Designing a nanobody against a ribonuclease HI family protein

The target was a ribonuclease HI family protein from Chthonomonadales. Its site combined helix surfaces, exposed strand residues and nearby loops, offering both nonpolar side chains and backbone hydrogen-bonding groups.

Target sequence: MSLSQTGGSEKKVGESTSKFWKAWVDGAARGNPGPAGIGVHIEDADGKVLKEVGEPLGRTTNNVAEYSAMVRALEEALALGCAHLLVYTDSELMAHQINGKYAVKAVHLKPMFARVQQLLAHFDSVKVQHVRRELNKKADALSNVGADAVQ

Starting nanobody: QVQLQESGGGLVQAGDSLRLSCAASGRTSSILTMGWFRQAPGKEREFVAASGIFTYYADSVKGRFTISRNNAKNTVYLQMNSLKPEDTAVYYCVAGNFFLPRGARRADSYDYWGQGTQVTVSS

The predicted pose of the binder on its target:
Amino acid sequence: MSLSQTGGSEKKVGESTSKFWKAWVDGAARGNPGPAGIGVHIEDADGKVLKEVGEPLGRTTNNVAEYSAMVRALEEALALGCAHLLVYTDSELMAHQINGKYAVKAVHLKPMFARVQQLLAHFDSVKVQHVRRELNKKADALSNVGADAVQ
Amino acid sequence: QVQLQESGGGLVQAGDSLRLSCAASGRTSSILTMGWFRQAPGKEREFVAASGIFTYYADSVKGRFTISRNNAKNTVYLQMNSLKPEDTAVYYCVAGNFFLPRGARRADSYDYWGQGTQVTVSS
Repeated sequence: MSLSQTGGSEKKVGESTSKFWKAWVDGAARGNPGPAGIGVHIEDADGKVLKEVGEPLGRTTNNVAEYSAMVRALEEALALGCAHLLVYTDSELMAHQINGKYAVKAVHLKPMFARVQQLLAHFDSVKVQHVRRELNKKADALSNVGADAVQ
Repeated sequence: QVQLQESGGGLVQAGDSLRLSCAASGRTSSILTMGWFRQAPGKEREFVAASGIFTYYADSVKGRFTISRNNAKNTVYLQMNSLKPEDTAVYYCVAGNFFLPRGARRADSYDYWGQGTQVTVSS
């Protein structure tokens, strides 16, 4: 160990994230509410694509679609054996709600939020991170395939 | 790029209470989990408590210690009641950039460590 002993905090570089899988999630709704779908793209720690989901949800709101995609991504990652997960979303609201920065006030979202919290409890390490839409293109395309499949 | 500063350690008698504080500074918006480890002389570091999605306690302190956070101040607290001589240790504040639902008890899950504050409990 070559860490400094002179005080302050010292982060161990690189080792805490090299085992992380990555998931990208997106919900699309054509109207609010409207035809909706979910997109999920999961890679293992080496960048190998393990799962892609592009499925219809019927007619619902954008926020319900976003939470549905998150629930599905967590379920799929756990089923594949993931212990360490980074999840990316372009929903700033959902990311802040899950990270405890914003309250979930909408009554219809509370059960989905509770389900997300239940699923997160099974990971050794997990983070939900907001990214710009340009950095979430695969999940966005998959969610649009899902939404387009709704009448 | 997070610094952690503990305070509140000292010498107390068995049965007394003590409250530790730890203030985080720097890039604190990245912190999702904060907690405490301790190390007695000649022993390995051991988990005490953590606060993230859930609150976790070591069995040896459950019911006696309470962890709490003030997120606006980026500060975590450890209220230690009914102290015993075996609680004597250096107490380290820890923080991580991830939620650690199953990893909170492992020292290598945490990205940042404080310098430690001594707690000594006399019989």

All structures and binding effects were computed rather than measured. Residues are numbered sequentially along each chain, not by an antibody scheme.

At the start, binder residues 98 to 103, in the CDR3 loop, ran along target residues 120 to 127. From CDR2, Ile53 and Phe54 rested on target Leu120 and Ala121, while Leu32 of CDR1 met target Asn99 and Lys127. Each step changed the best binder so far, called the parent, and was compared with it.

Step 1, D111W, replaced a CDR3 aspartate that grazed target Glu10, Lys11, Lys12 and Ser16. The D111W variant was predicted to bind worse and was dropped. It could not be placed reliably on the target, so no contacts explained the result.

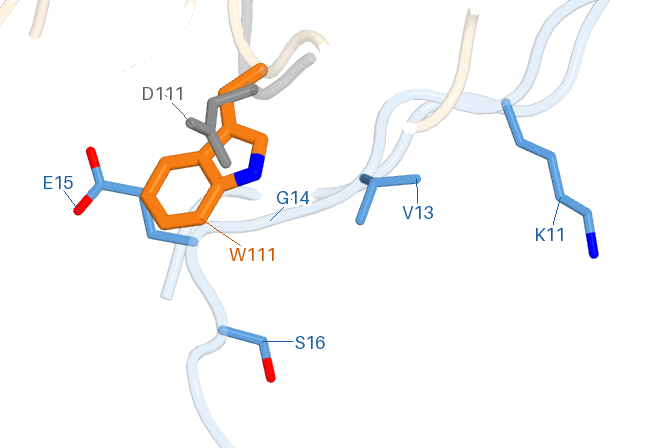
D111W near target Lys11, Glu15 and Ser16, with the old side chain in gray, the new one in orange and target residues in blue. In every panel, a dashed line is a polar contact in that particular model; the text follows the consensus of the predictions, so the two can differ.

Step 2, P101I, changed the CDR3 proline that nestled against target Leu120, Ala121 and Val126. In this binder, P101I was a large setback for predicted binding, and proline stayed. The resulting pose was uncertain. Since isoleucine is also nonpolar, proline's compact ring or its restraint on the backbone may have been what mattered.

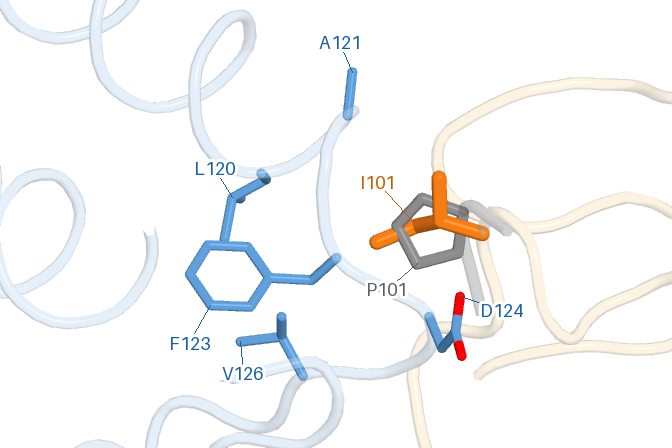
P101I among target Leu120, Ala121 and Val126.

Step 3 was S29D/I53L. Binder Ser29, in CDR1, brushed target Lys101, and Ile53 lay against target Leu120. After S29D/I53L, the predicted affinity was much higher, and this design became the parent. Asp29 and Leu53 kept much the same contacts, but the binder shifted and its Asp111 gained a salt bridge to target Lys11. A negative charge near lysine could have helped, as could leucine's different branching, but neither change was tested alone.

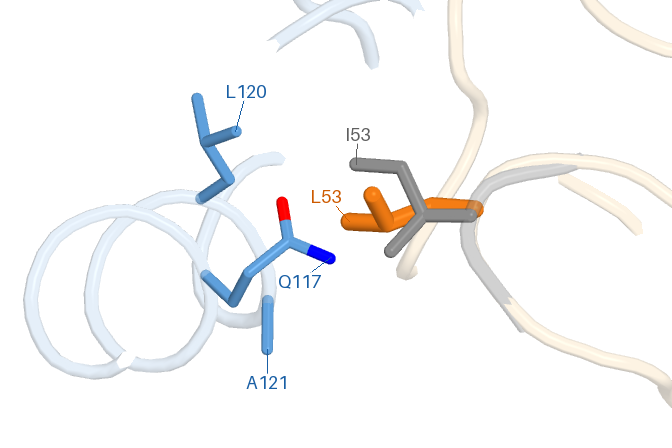
I53L beside target Gln117, Leu120 and Ala121.

Step 4, G96A, added a methyl group to a CDR3 residue with no consistent target contact. The variant was predicted to bind better and became the parent. Ala96 made no lasting contact either, and binder Asp111 lost its packing and salt bridge with target Lys11, so the contacts did not explain the gain. Alanine, being less flexible than glycine, may have steadied the loop.

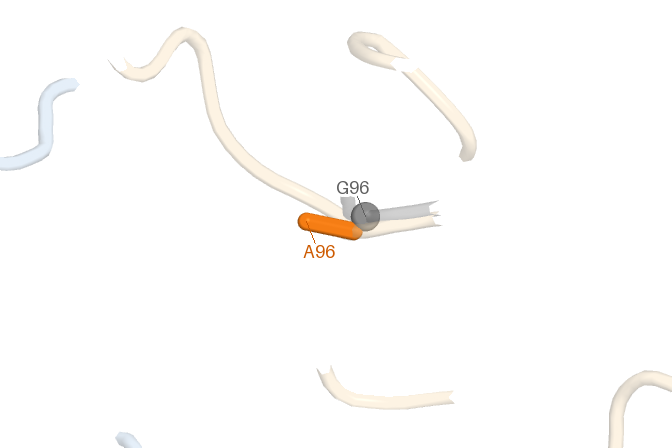
G96A, with no target residue close enough to be drawn.

Step 5, F99S, replaced a CDR3 phenylalanine that leaned on target Asn99 and Val126 and shared a backbone hydrogen bond with the latter. The change was a setback for modelled binding and was discarded. Ser99 kept both interactions with Val126 but no longer reached Asn99, suggesting that the ring added something the backbone bond could not supply.

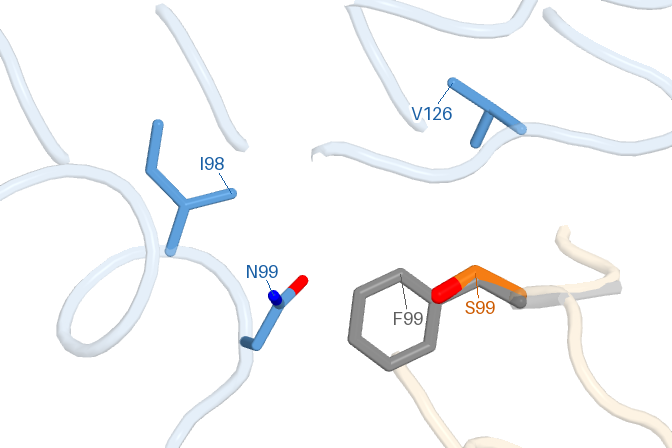
F99S with target Ile98, Asn99 and Val126.

Step 6 was L53V/R102N. Binder Leu53 touched target Leu120, while Arg102, in CDR3, lay across target His122, Phe123 and Asp124, with a backbone hydrogen bond to Phe123. After the pair, the computed affinity was much lower, and the parent stood. Val53 only skimmed target Gln117, and binder Pro101 also lost Leu120. Asn102 hydrogen-bonded to the backbone of target residues 121 to 123. The new bonds apparently could not offset the lost packing, though the blame could not be divided between the changes.

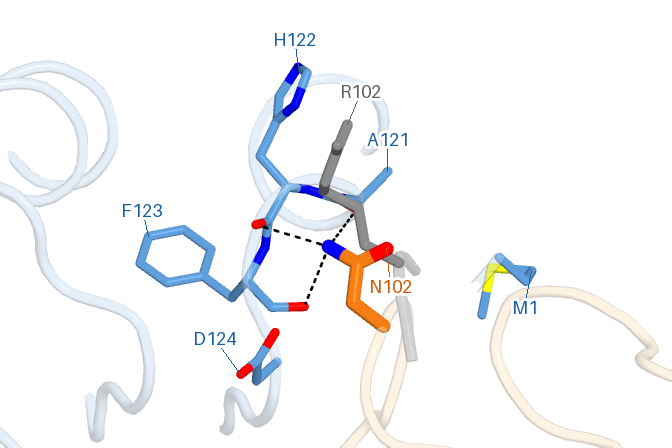
R102N next to target Ala121, His122, Phe123 and Asp124.

Step 7, L100Q, exchanged the CDR3 leucine resting on target Ser125 for a polar residue of similar size. The L100Q variant was predicted to bind worse and was set aside. Gln100 made only glancing contact with target Asp124 and Ser125. Its amide probably preferred water to the surface that leucine had covered.

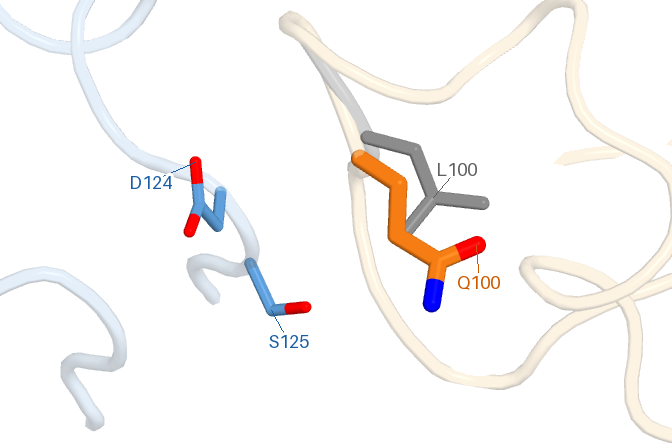
L100Q beside target Asp124 and Ser125.

Step 8, G103S, changed a CDR3 glycine whose backbone hydrogen-bonded to that of target Asp124. Introduced here, G103S was an improvement for predicted binding and joined S29D/I53L/G96A in the parent. Ser103 both bonded to the Asp124 backbone and packed against that residue. A small polar side chain seemed to add contact without crowding the target's loop.

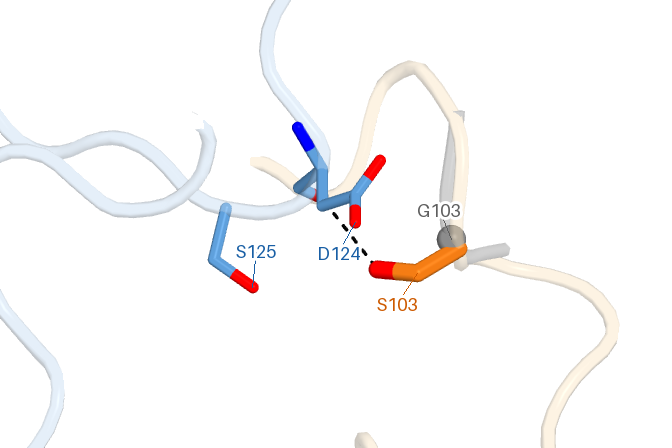
G103S with target Asp124 and Ser125.

Step 9, L53G, removed the CDR2 side chain that sat on target Leu120. After L53G, the expected affinity was lower, so leucine was kept. Gly53 held no stable contact, and the binder shifted. This suggested that nonpolar contact between the two leucines helped to seat the nanobody.

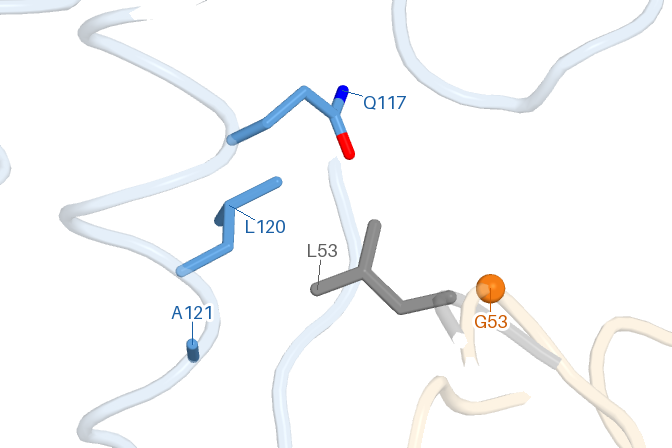
L53G near target Gln117, Leu120 and Ala121.

Step 10, F99K, put lysine in place of the binder ring that touched target Asn99 and Val126. The variant bound worse in the prediction and was not kept. Lys99 bonded to the backbone of target Ile98, lay against Ile98, Leu120 and Val126, and retained the backbone bond to Val126. Like serine, however, it lost Asn99. A broad aromatic face probably suited this largely nonpolar patch better than a flexible, charged chain.

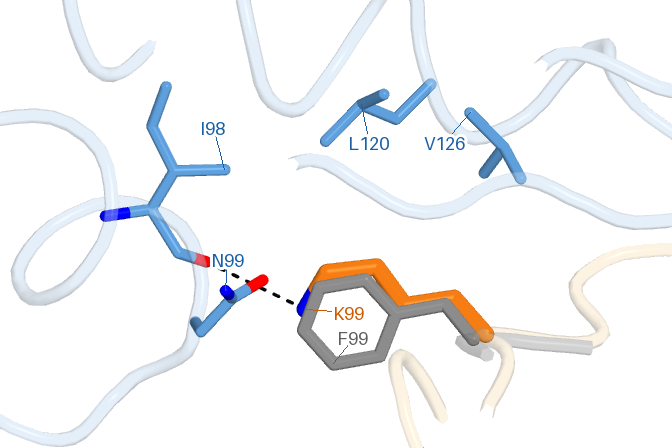
F99K among target Ile98, Asn99, Leu120 and Val126.

Step 11, S103I, replaced the binder serine that touched target Asp124 and bonded to its backbone. This was a large setback for computed binding, and serine remained. No dependable pose emerged, so the cause was uncertain, but a bulky, branched side chain without a hydroxyl may not have fitted where glycine and serine did.

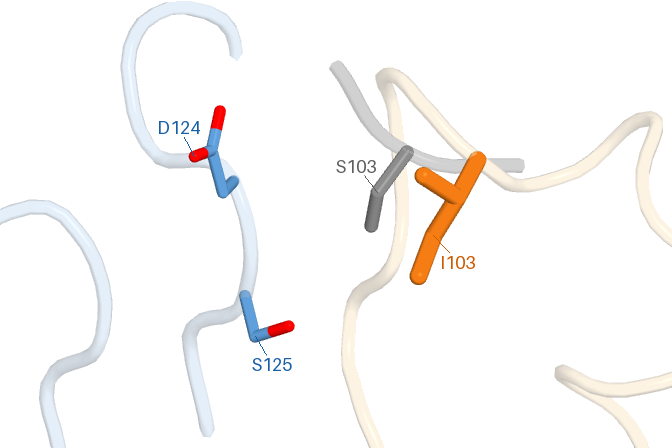
S103I next to target Asp124 and Ser125.

Step 12, P101S, swapped the binder proline on target Leu120, Ala121 and Val126 for a small polar residue. Afterwards the predicted affinity was far lower, and the change was rejected. Ser101 made hydrogen bonds to the target backbone at Ala121, Phe123 and Asp124, but the nonpolar packing vanished, and binder Arg102 lost its hold on target His122 and Phe123. Proline thus appeared both to fill the patch and to position its neighbour.

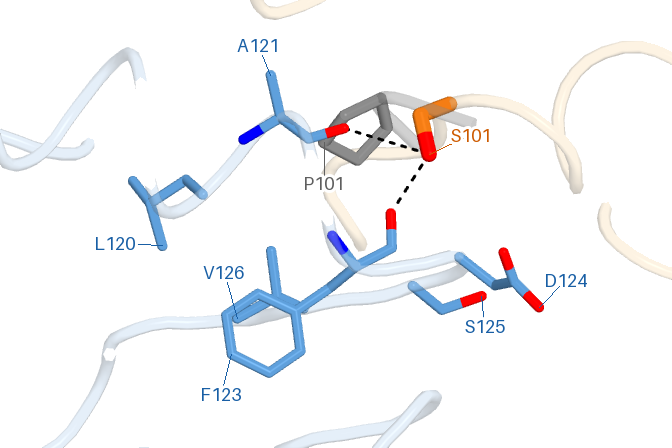
P101S with target Leu120, Ala121, Phe123, Asp124 and Val126.

Step 13, Y112L, altered a CDR3 tyrosine that had no persistent contact with the target. The Y112L variant was predicted to bind about as well, and the parent was retained. Leu112 was similarly unengaged, which probably explained the tolerance. A salt bridge from binder Arg102 to target Asp124 disappeared at no evident cost.

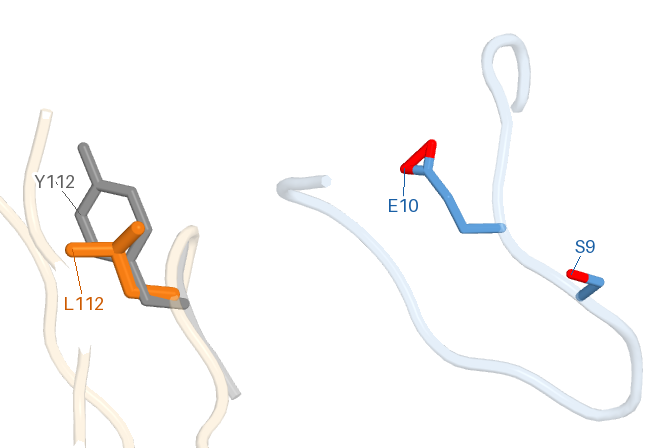
Y112L near target Ser9 and Glu10.

Step 14 was P101L/D111I. Binder Pro101 fitted against target Leu120, Ala121 and Val126, whereas Asp111 by now had no regular partner on the target. Together the changes were a large setback for predicted binding, and neither was kept. Leu101 touched target Leu120, Ala121 and Phe123 and bonded to the Asp124 backbone, while Ile111 met target Gly14 and Glu15. Elsewhere, binder Asp29, Leu32 and Phe98 lost contacts with target Lys101, Lys127 and Leu86, respectively. Removing proline was the likelier cause, given the earlier steps, although D111I could have contributed.

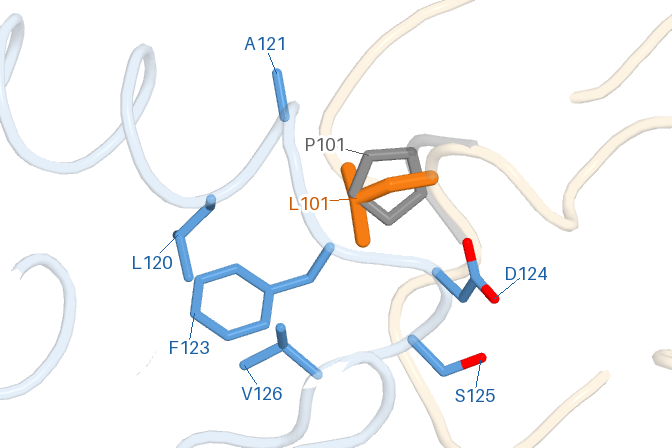
P101L among target Leu120, Ala121, Phe123 and Val126.

Step 15 applied L100Q to the parent now carrying Ser103, in which Leu100 still covered target Ser125. After the change, the modelled affinity was lower, and leucine stayed. Gln100 again only grazed target Asp124 and Ser125, while binder Pro101 and Ser103 lost their packing against target Leu120 and Asp124. Leucine may therefore have helped its neighbours to settle as well.

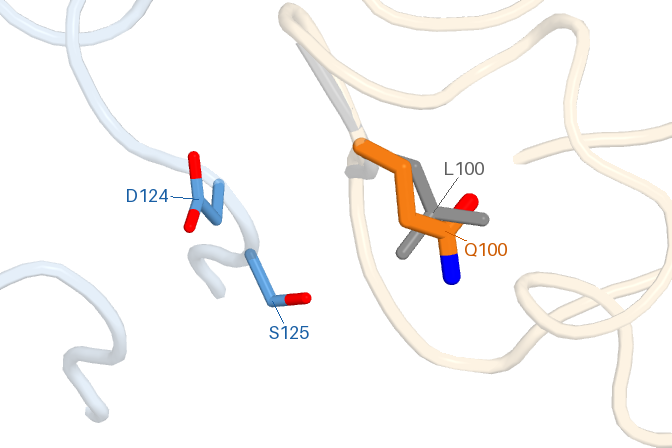
L100Q with target Asp124 and Ser125.

The best design overall carried S29D/I53L/G96A/G103S. It was predicted to bind far better than the starting nanobody, with a confidently modelled interface.

Final sequence: QVQLQESGGGLVQAGDSLRLSCAASGRTDSILTMGWFRQAPGKEREFVAASGLFTYYADSVKGRFTISRNNAKNTVYLQMNSLKPEDTAVYYCVAANFFLPRSARRADSYDYWGQGTQVTVSS

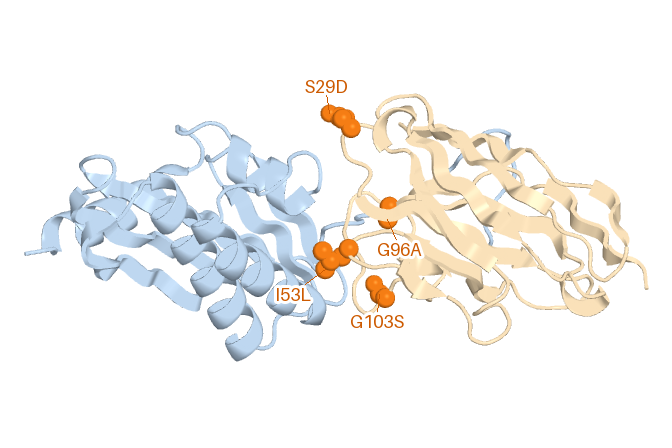
The whole final complex, with the target in pale blue, the binder in pale orange and side chains that differ from the start as orange spheres.

For this target, the predictions favored a CDR3 that hydrogen-bonded to the backbone of target Phe123, Asp124 and Val126 and surrounded those bonds with close packing. On the binder, that meant an aromatic ring at 99, a nonpolar leucine at 100, a small polar serine at 103 and, above all, proline at 101. Binder Leu32, Phe54, Phe98 and Arg102 also carried the interface, though none was tested alone. Alanine was preferred to glycine at 96, and leucine at 53 covered target Leu120, while Asp29 was favored only as part of a pair with Leu53.

The predictions argued against replacing the proline, shortening residue 53, placing polar residues at 99 or 100, and adding bulk at 103 or tryptophan at 111. Variants that gained hydrogen bonds while giving up the established packing were consistently predicted to bind worse.